# Fitting a minibinder to a FeoA-like protein

Two helices, neighbouring strands and a tryptophan-bearing loop form the surface covered by this 93-residue minibinder. They belong to a ferrous iron transporter FeoA-like domain-containing protein from a Candidatus Aminicenantes bacterium. All structures and outcomes here are computed predictions, not measurements, and real binding may differ.

Target sequence: MVTIDLVDAPANTELEVLEINAGKTAKKRLISMGIHTGDKLIKYEGASWGPVLVKNITLNSTKIAIGRGLALRIWVGYAAKENS

Starting binder: QKILTEEEMKKPIKKFIKEAEKENLDILKSTVYNNLPYAFSEEAKSSSSPYAKAYILFDILALKMIFKEHPDILEEFKNNPEFAPYVELLLNQ

This is the structural model for those sequences.
Amino acid sequence: MVTIDLVDAPANTELEVLEINAGKTAKKRLISMGIHTGDKLIKYEGASWGPVLVKNITLNSTKIAIGRGLALRIWVGYAAKENS
Amino acid sequence: QKILTEEEMKKPIKKFIKEAEKENLDILKSTVYNNLPYAFSEEAKSSSSPYAKAYILFDILALKMIFKEHPDILEEFKNNPEFAPYVELLLNQ
């Protein structure tokens, strides 16, 4: 499993939320939108500096925009191609 | 990877807003919902990385431009007690 922040995570890849290292208020807002530890997300391709766009795969949510400042504090994991 | 100046940030912000307008305004609302409280949090203020500081500045500018372009979104969050203090902080920047 590869671990990385959500800003640098690859697009169009199933990501698992491992940790949200952002104060209690920001974490609460993310959780209320369906983003919490253990959830599966997919990240959309986006502009190099624009907000990160994701969808919760498990909940089949609408598209959620997360600013890069906050996204740096969201750690995710995914399976590398050659990871057996 | 270069860090954008504040002036350089305006173009990608406008692009983001225009794309959200074409697809779904809820994308802009989620941006406010997720990022407005974080932008003024102790965690954001304590960031020492130049990249993190630049991203937080970008997020603050984006929030201001969203409210300017969409006064109805501004009014929605201004009238929400959970967000009203943060709206005041943003507008007083």
């Amino acid at each position: 499993m590869v671990t990385i922040d959500l800003v640098d995570a690859p697009a169009n890849t199933e990501l698992e939320v491992l940790e949200i290292n952002a104060g209690k208020t920001a974490k609460k807002r993310l959780i209320s939108m369906g983003i919490h530890t253990g959830d599966k997300l997919i990240k959309y391709e986006g502009a190099s500096w624009g907000p990160v766009l994701v969808k919760n795969i498990t909940l089949n949510s609408t598209k959620i925009a997360i600013g890069r400042g906050l996204a740096l504090r969201i750690w995710v994991g995914y399976a590398a191609k050659e990871n057996s | 990877q270069k860090i954008l100046t504040e002036e350089e940030m305006k173009k990608p912000i406008k692009k983001f807003i225009k794309e959200a307008e074409k697809e779904n305004l809820d994308i802009l609302k989620s941006t406010v919902y997720n990022n407005l409280p974080y932008a003024f949090s102790e965690e954001a203020k304590s960031s020492s990385s130049p990249y993190a500081k630049a991203y937080i500045l970008f997020d603050i500018l984006a929030l201001k431009m969203i409210f300017k372009e969409h006064p109805d979104i501004l009014e929605e969050f201004k009238n929400n007690p959970e967000f009203a203090p943060y709206v005041e902080l943003l507008l007083n920047q």

Each trial alters the best design so far and is compared with it. Residues belong to the binder unless marked as the target's.

## Around target Pro51 and Arg29

What does p.Gln1Arg + p.Phe16Leu + p.Ala54Lys do? It ranks lower than the start. In helix 1, Leu16 keeps target Pro51 but trades target Ala65 for Leu53, while Lys54 in helix 4 loses alanine's contact with target Trp49. Position 1 stays peripheral.

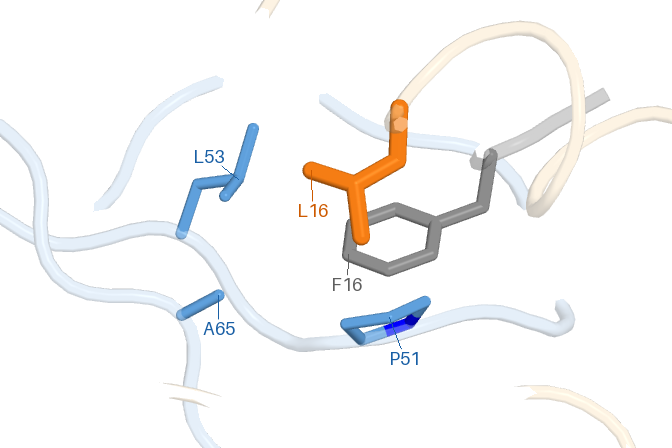
Binder p.Phe16Leu beside target Pro51, Leu53 and Ala65, with the old side chain gray, the new one orange and target residues blue. The close-ups each come from a single predicted structure, whose polar contacts are dashed; some don't hold up in repeat predictions, and the text doesn't count them.

How does p.Leu4Pro + p.Tyr33Trp + p.Phe83Asn fare? The modelled interface improves, and all three replacements carry forward. Trp33 in helix 2 keeps tyrosine's contacts and adds a backbone hydrogen bond to target Arg29. Asn83 in helix 6 hydrogen-bonds to that arginine, where phenylalanine only lay against it, plausibly suiting its polar tip. Pro4 still meets target Trp49.

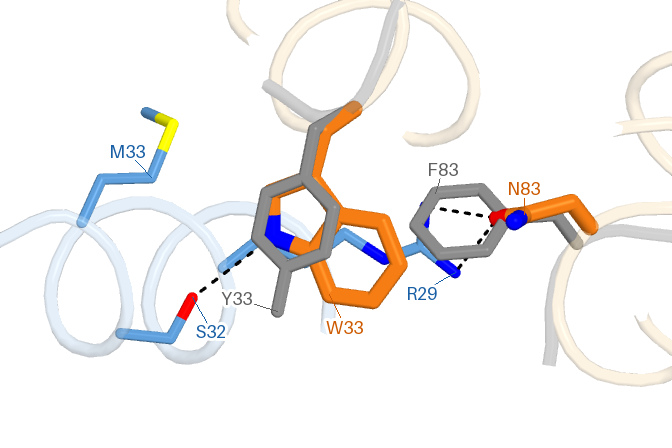
Binder p.Tyr33Trp + p.Phe83Asn with target Arg29, Ser32 and Met33.

## Target Lys63, Arg73 and Trp49

What follows from p.Glu23Tyr + p.Trp33Tyr + p.Tyr38Leu? A large predicted loss. Neutral Tyr23 in helix 1 cannot keep glutamate's salt bridge to target Lys63. The shorter Leu38 in helix 2 no longer reaches target Ala26 or Arg73, and Tyr33 lacks tryptophan's hydrogen bond to target Ser32.

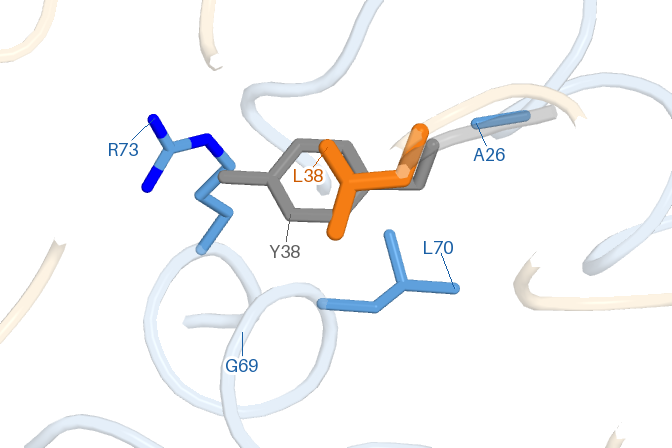
Binder p.Tyr38Leu with target Ala26, Gly69, Leu70 and Arg73.

Where does p.Ile3Tyr + p.Pro12Lys + p.Tyr86Phe land? It underperforms in silico. Tyr3 stays against target Trp49, Lys12 joins it as Met9 leaves, and Phe86 makes fuller contact with target Thr25. These exchanges do not readily explain the decline.

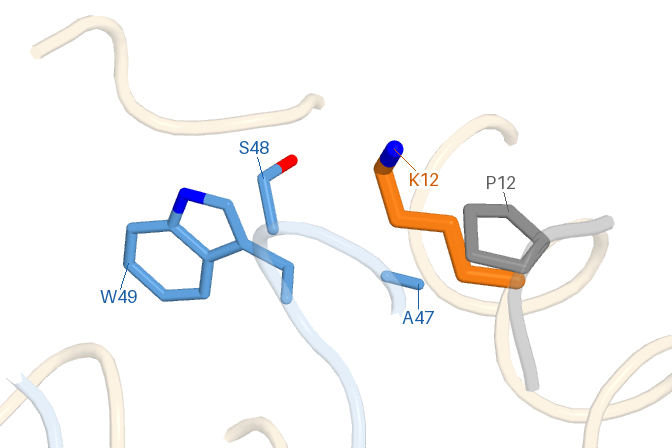
Binder p.Pro12Lys near target Ala47, Ser48 and Trp49.

## The central strand and neighbouring loops

What happens with p.Thr31Ile + p.Asn34Leu + p.Tyr55His? The design ranks higher and becomes the best design so far. In helix 2, Ile31 extends threonine's contact with target Pro51 to target Ala65, Ile66 and Gly67, forming a backbone-to-backbone hydrogen bond with that alanine. Leu34 gives up asparagine's hydrogen bonds but offers a nonpolar partner to target Leu30 and Met33. His55 in helix 4 adds hydrogen bonds to target Arg68 and Gly69. Better hydrophobic burial may contribute, though no replacement is tested alone.

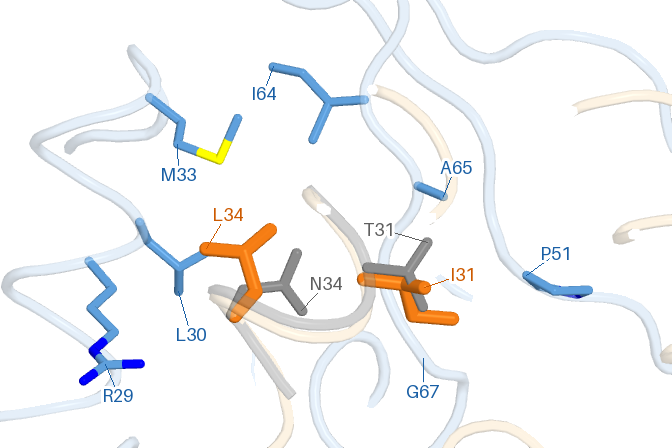
Binder p.Thr31Ile + p.Asn34Leu among target Leu30, Met33, Pro51 and Ala65.

Does p.Pro12Leu + p.Lys15Asn + p.Ala54Ile shift the ranking? Hardly, and the set is not kept. Leu12 takes over proline's contact with target Trp49, Ile54 only grazes that ring, and Asn15 loses a marginal contact with target Ala47.

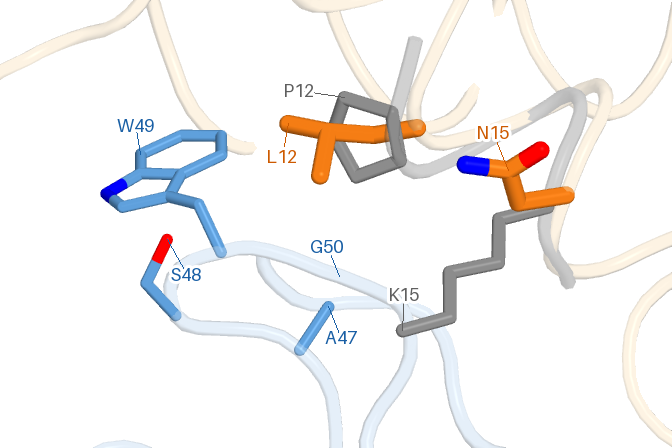
Binder p.Pro12Leu + p.Lys15Asn along target Ala47 to Gly50.

How about p.Phe16Tyr + p.Pro37Glu + p.Glu43Tyr? It ranks about level and is set aside. Tyr16 preserves phenylalanine's contacts, while Glu37 loses target Arg29. In helix 3, Tyr43 spreads beyond target Arg73 to target Asn21, Ala22 and Gly23, without a net predicted gain.

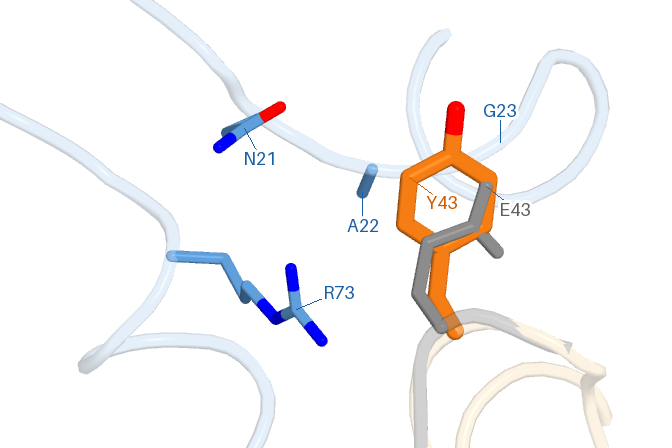
Binder p.Glu43Tyr with target Asn21, Ala22, Gly23 and Arg73.

What comes of p.Lys2Glu + p.Phe16Asp + p.Glu23Trp? The modelled interface deteriorates sharply. Asp16 brings a charge to a nonpolar patch and loses target Leu53 and Ala65. Trp23 reaches that leucine but forfeits the salt bridge to target Lys63. Either could be costly, whereas position 2 remains at the fringe.

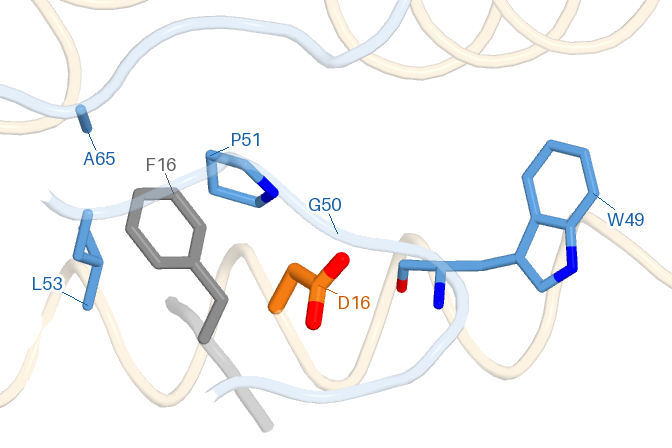
Binder p.Phe16Asp facing target Pro51, Leu53 and Ala65.

And p.Pro4Ser + p.Glu23Ala + p.Leu34His? This ranks far worse. Ser4 retains target Trp49, but Ala23 loses target Lys63. The more polar His34 leaves target Met33 and hydrogen-bonds to the backbone of target Ala65, while Ser30 loses its own bond there.

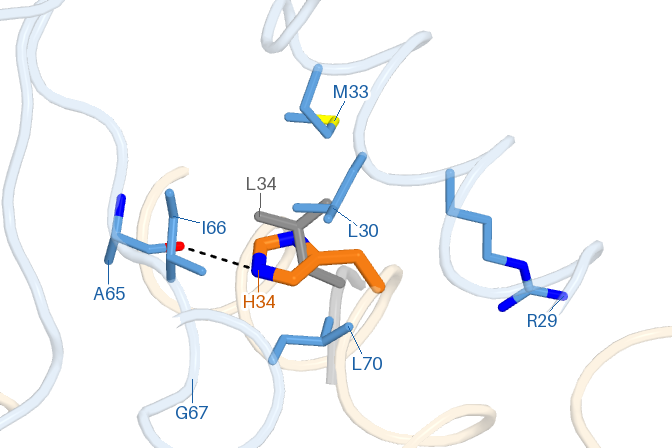
Binder p.Leu34His among target Leu30, Met33, Ala65 and Leu70.

## Along the target's two helices

What is the effect of p.Pro12Val + p.Trp33Lys + p.His55Tyr? The prediction is essentially unchanged, so none is kept. Val12 slips off target Trp49, and Lys33 retains only the backbone bond to target Arg29. Tyr55 covers the same surface as histidine without its hydrogen bonds, suggesting those bonds are dispensable.

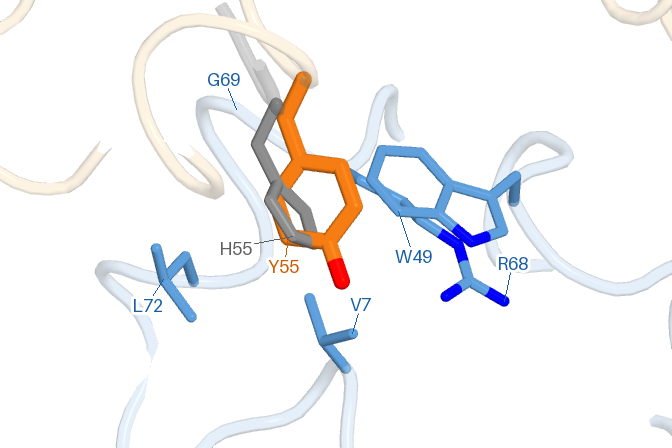
Binder p.His55Tyr with target Val7, Trp49, Arg68, Gly69 and Leu72.

How does p.Ile27Met + p.Asn35Val + p.Ile56Gln compare? It roughly ties, leaving the best design so far in place. Met27 still lies against target Lys63, and position 56 remains marginal. Val35 keeps target Leu70 but lacks the amide that bonded to the backbone of target Gly67.

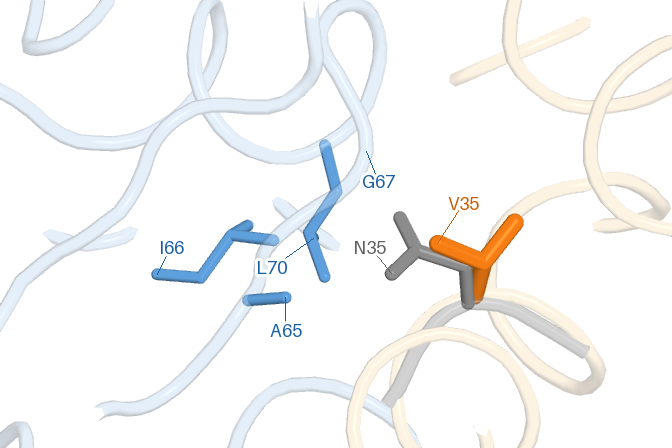
Binder p.Asn35Val beside target Ala65, Ile66, Gly67 and Leu70.

What does p.Trp33Thr + p.Glu43Tyr + p.Phe58Asn bring? Neither a predicted gain nor a loss, and it is not adopted. Little Thr33 keeps tryptophan's partners, and Tyr43 again reaches the loop around target Ala22. Asn58 in helix 4 covers less surface than phenylalanine but hydrogen-bonds to the backbone of target Trp49, perhaps compensating.

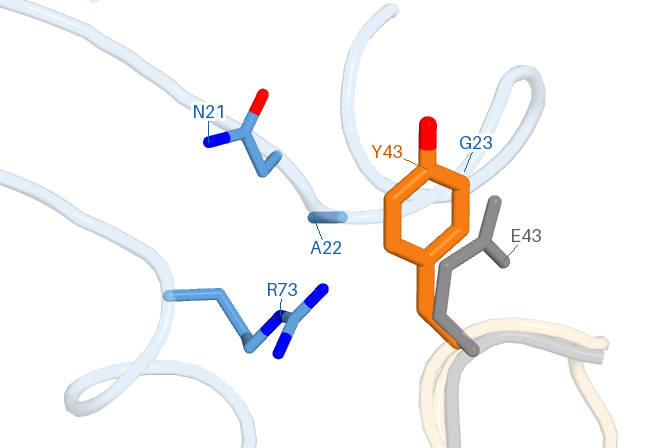
Binder p.Glu43Tyr near target Asn21 to Gly23 and Arg73.

Where does p.Tyr38Phe + p.Ala54Tyr + p.Tyr86Ser rank? Lower. Phe38 keeps tyrosine's neighbours, Tyr54 merely brushes target Trp49, and Ser86 loses faint contacts, so the replaced sites explain little. Elsewhere, His55 and Asp59 lose hydrogen bonds to the backbone of target Gly69 and Leu70, respectively.

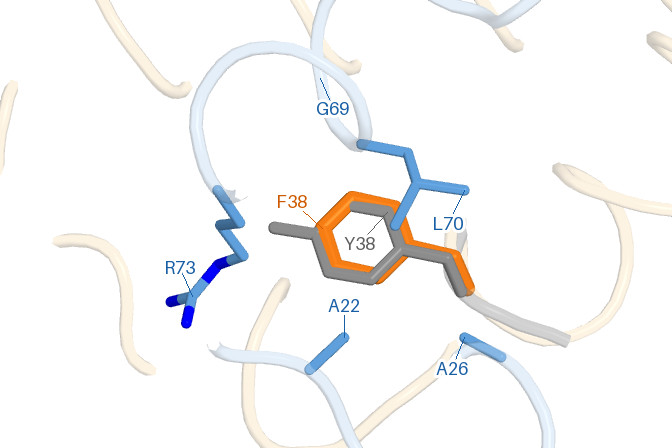
Binder p.Tyr38Phe with target Gly69, Leu70 and Arg73.

What about p.Phe16Trp + p.Tyr38Phe + p.Phe58His? It performs about equally in silico and is not retained. Trp16 loses target Leu53, Phe38 adds target Ala22, and His58 keeps phenylalanine's contacts while bonding to the backbone of target Trp49. The hydroxyl at position 38 thus seems optional, at least in this combination.

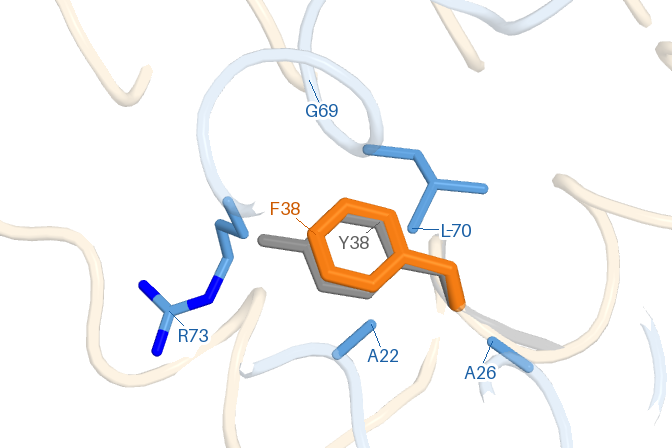
Binder p.Tyr38Phe amid target Ala22, Ala26, Leu70 and Arg73.

## The strand around target Ala65

What results from p.Glu23Ser + p.Asn35Trp + p.Asn83Gly? The design underperforms heavily in silico. Ser23 loses the salt bridge, and Gly83 the hydrogen bond to target Arg29. Bulky Trp35 reaches target Pro51 and Ala65, possibly crowding Ile31 and Ser30, which lose contacts there.

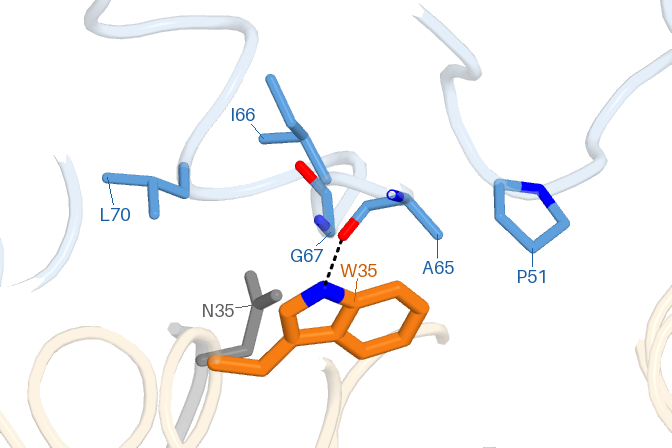
Binder p.Asn35Trp with target Pro51, Ala65, Gly67 and Leu70.

How does p.Ser30Phe + p.Pro37Gly + p.Tyr51Phe turn out? It gives a predicted loss. Phe30 keeps target Met33 but has no hydroxyl to bond with target Ala65, and Ile31 loses its backbone bond there too. Gly37 only skims target Thr25 and Arg29, where proline rested, while Phe51 settles against target Leu72.

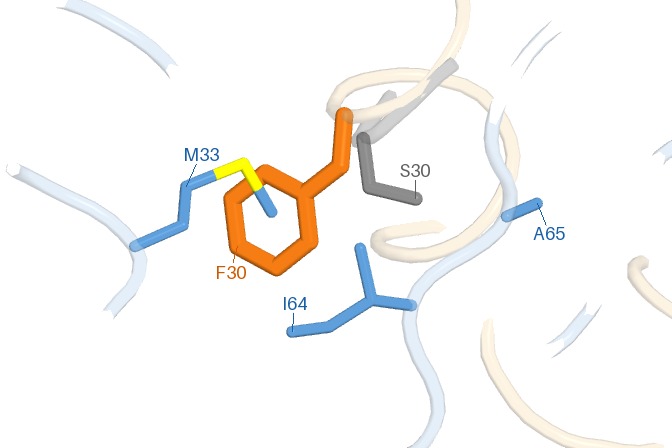
Binder p.Ser30Phe beside target Met33, Ile64 and Ala65.

## The whole interface

The best design overall carries p.Leu4Pro + p.Thr31Ile + p.Tyr33Trp + p.Asn34Leu + p.Tyr55His + p.Phe83Asn. It ranks far higher than the start, and its interface is predicted with confidence.

Final binder: QKIPTEEEMKKPIKKFIKEAEKENLDILKSIVWLNLPYAFSEEAKSSSSPYAKAHILFDILALKMIFKEHPDILEEFKNNPENAPYVELLLNQ

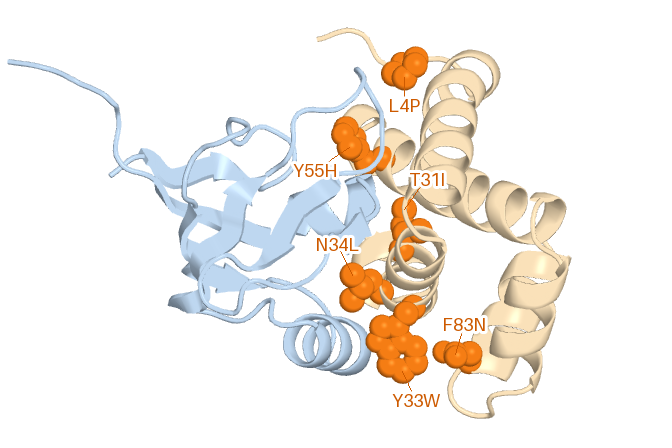
The final complex, with the target pale blue, the binder pale orange and side chains that differ from the start as orange spheres.

The predictions favor glutamate at position 23, opposite target Lys63. Every large loss includes its removal, although always alongside other replacements. Near target Ala65, they favor a small hydrogen-bonding Ser30, nonpolar Ile31 and Leu34, and an aromatic ring at position 16. Asp59 bonding to the backbone of target Arg68 to Leu70, an aromatic residue at 38 and polar Asn83 beside target Arg29 complete the pattern.

Around target Trp49, histidine or tyrosine serves at 55, and position 58 accepts phenylalanine, histidine or asparagine. Positions 33 and 43 also appear tolerant. The combinations to avoid, as modelled, remove the salt bridge, put a charge at 16, or bring bulky rings to 30 or 35 beside the target's strand.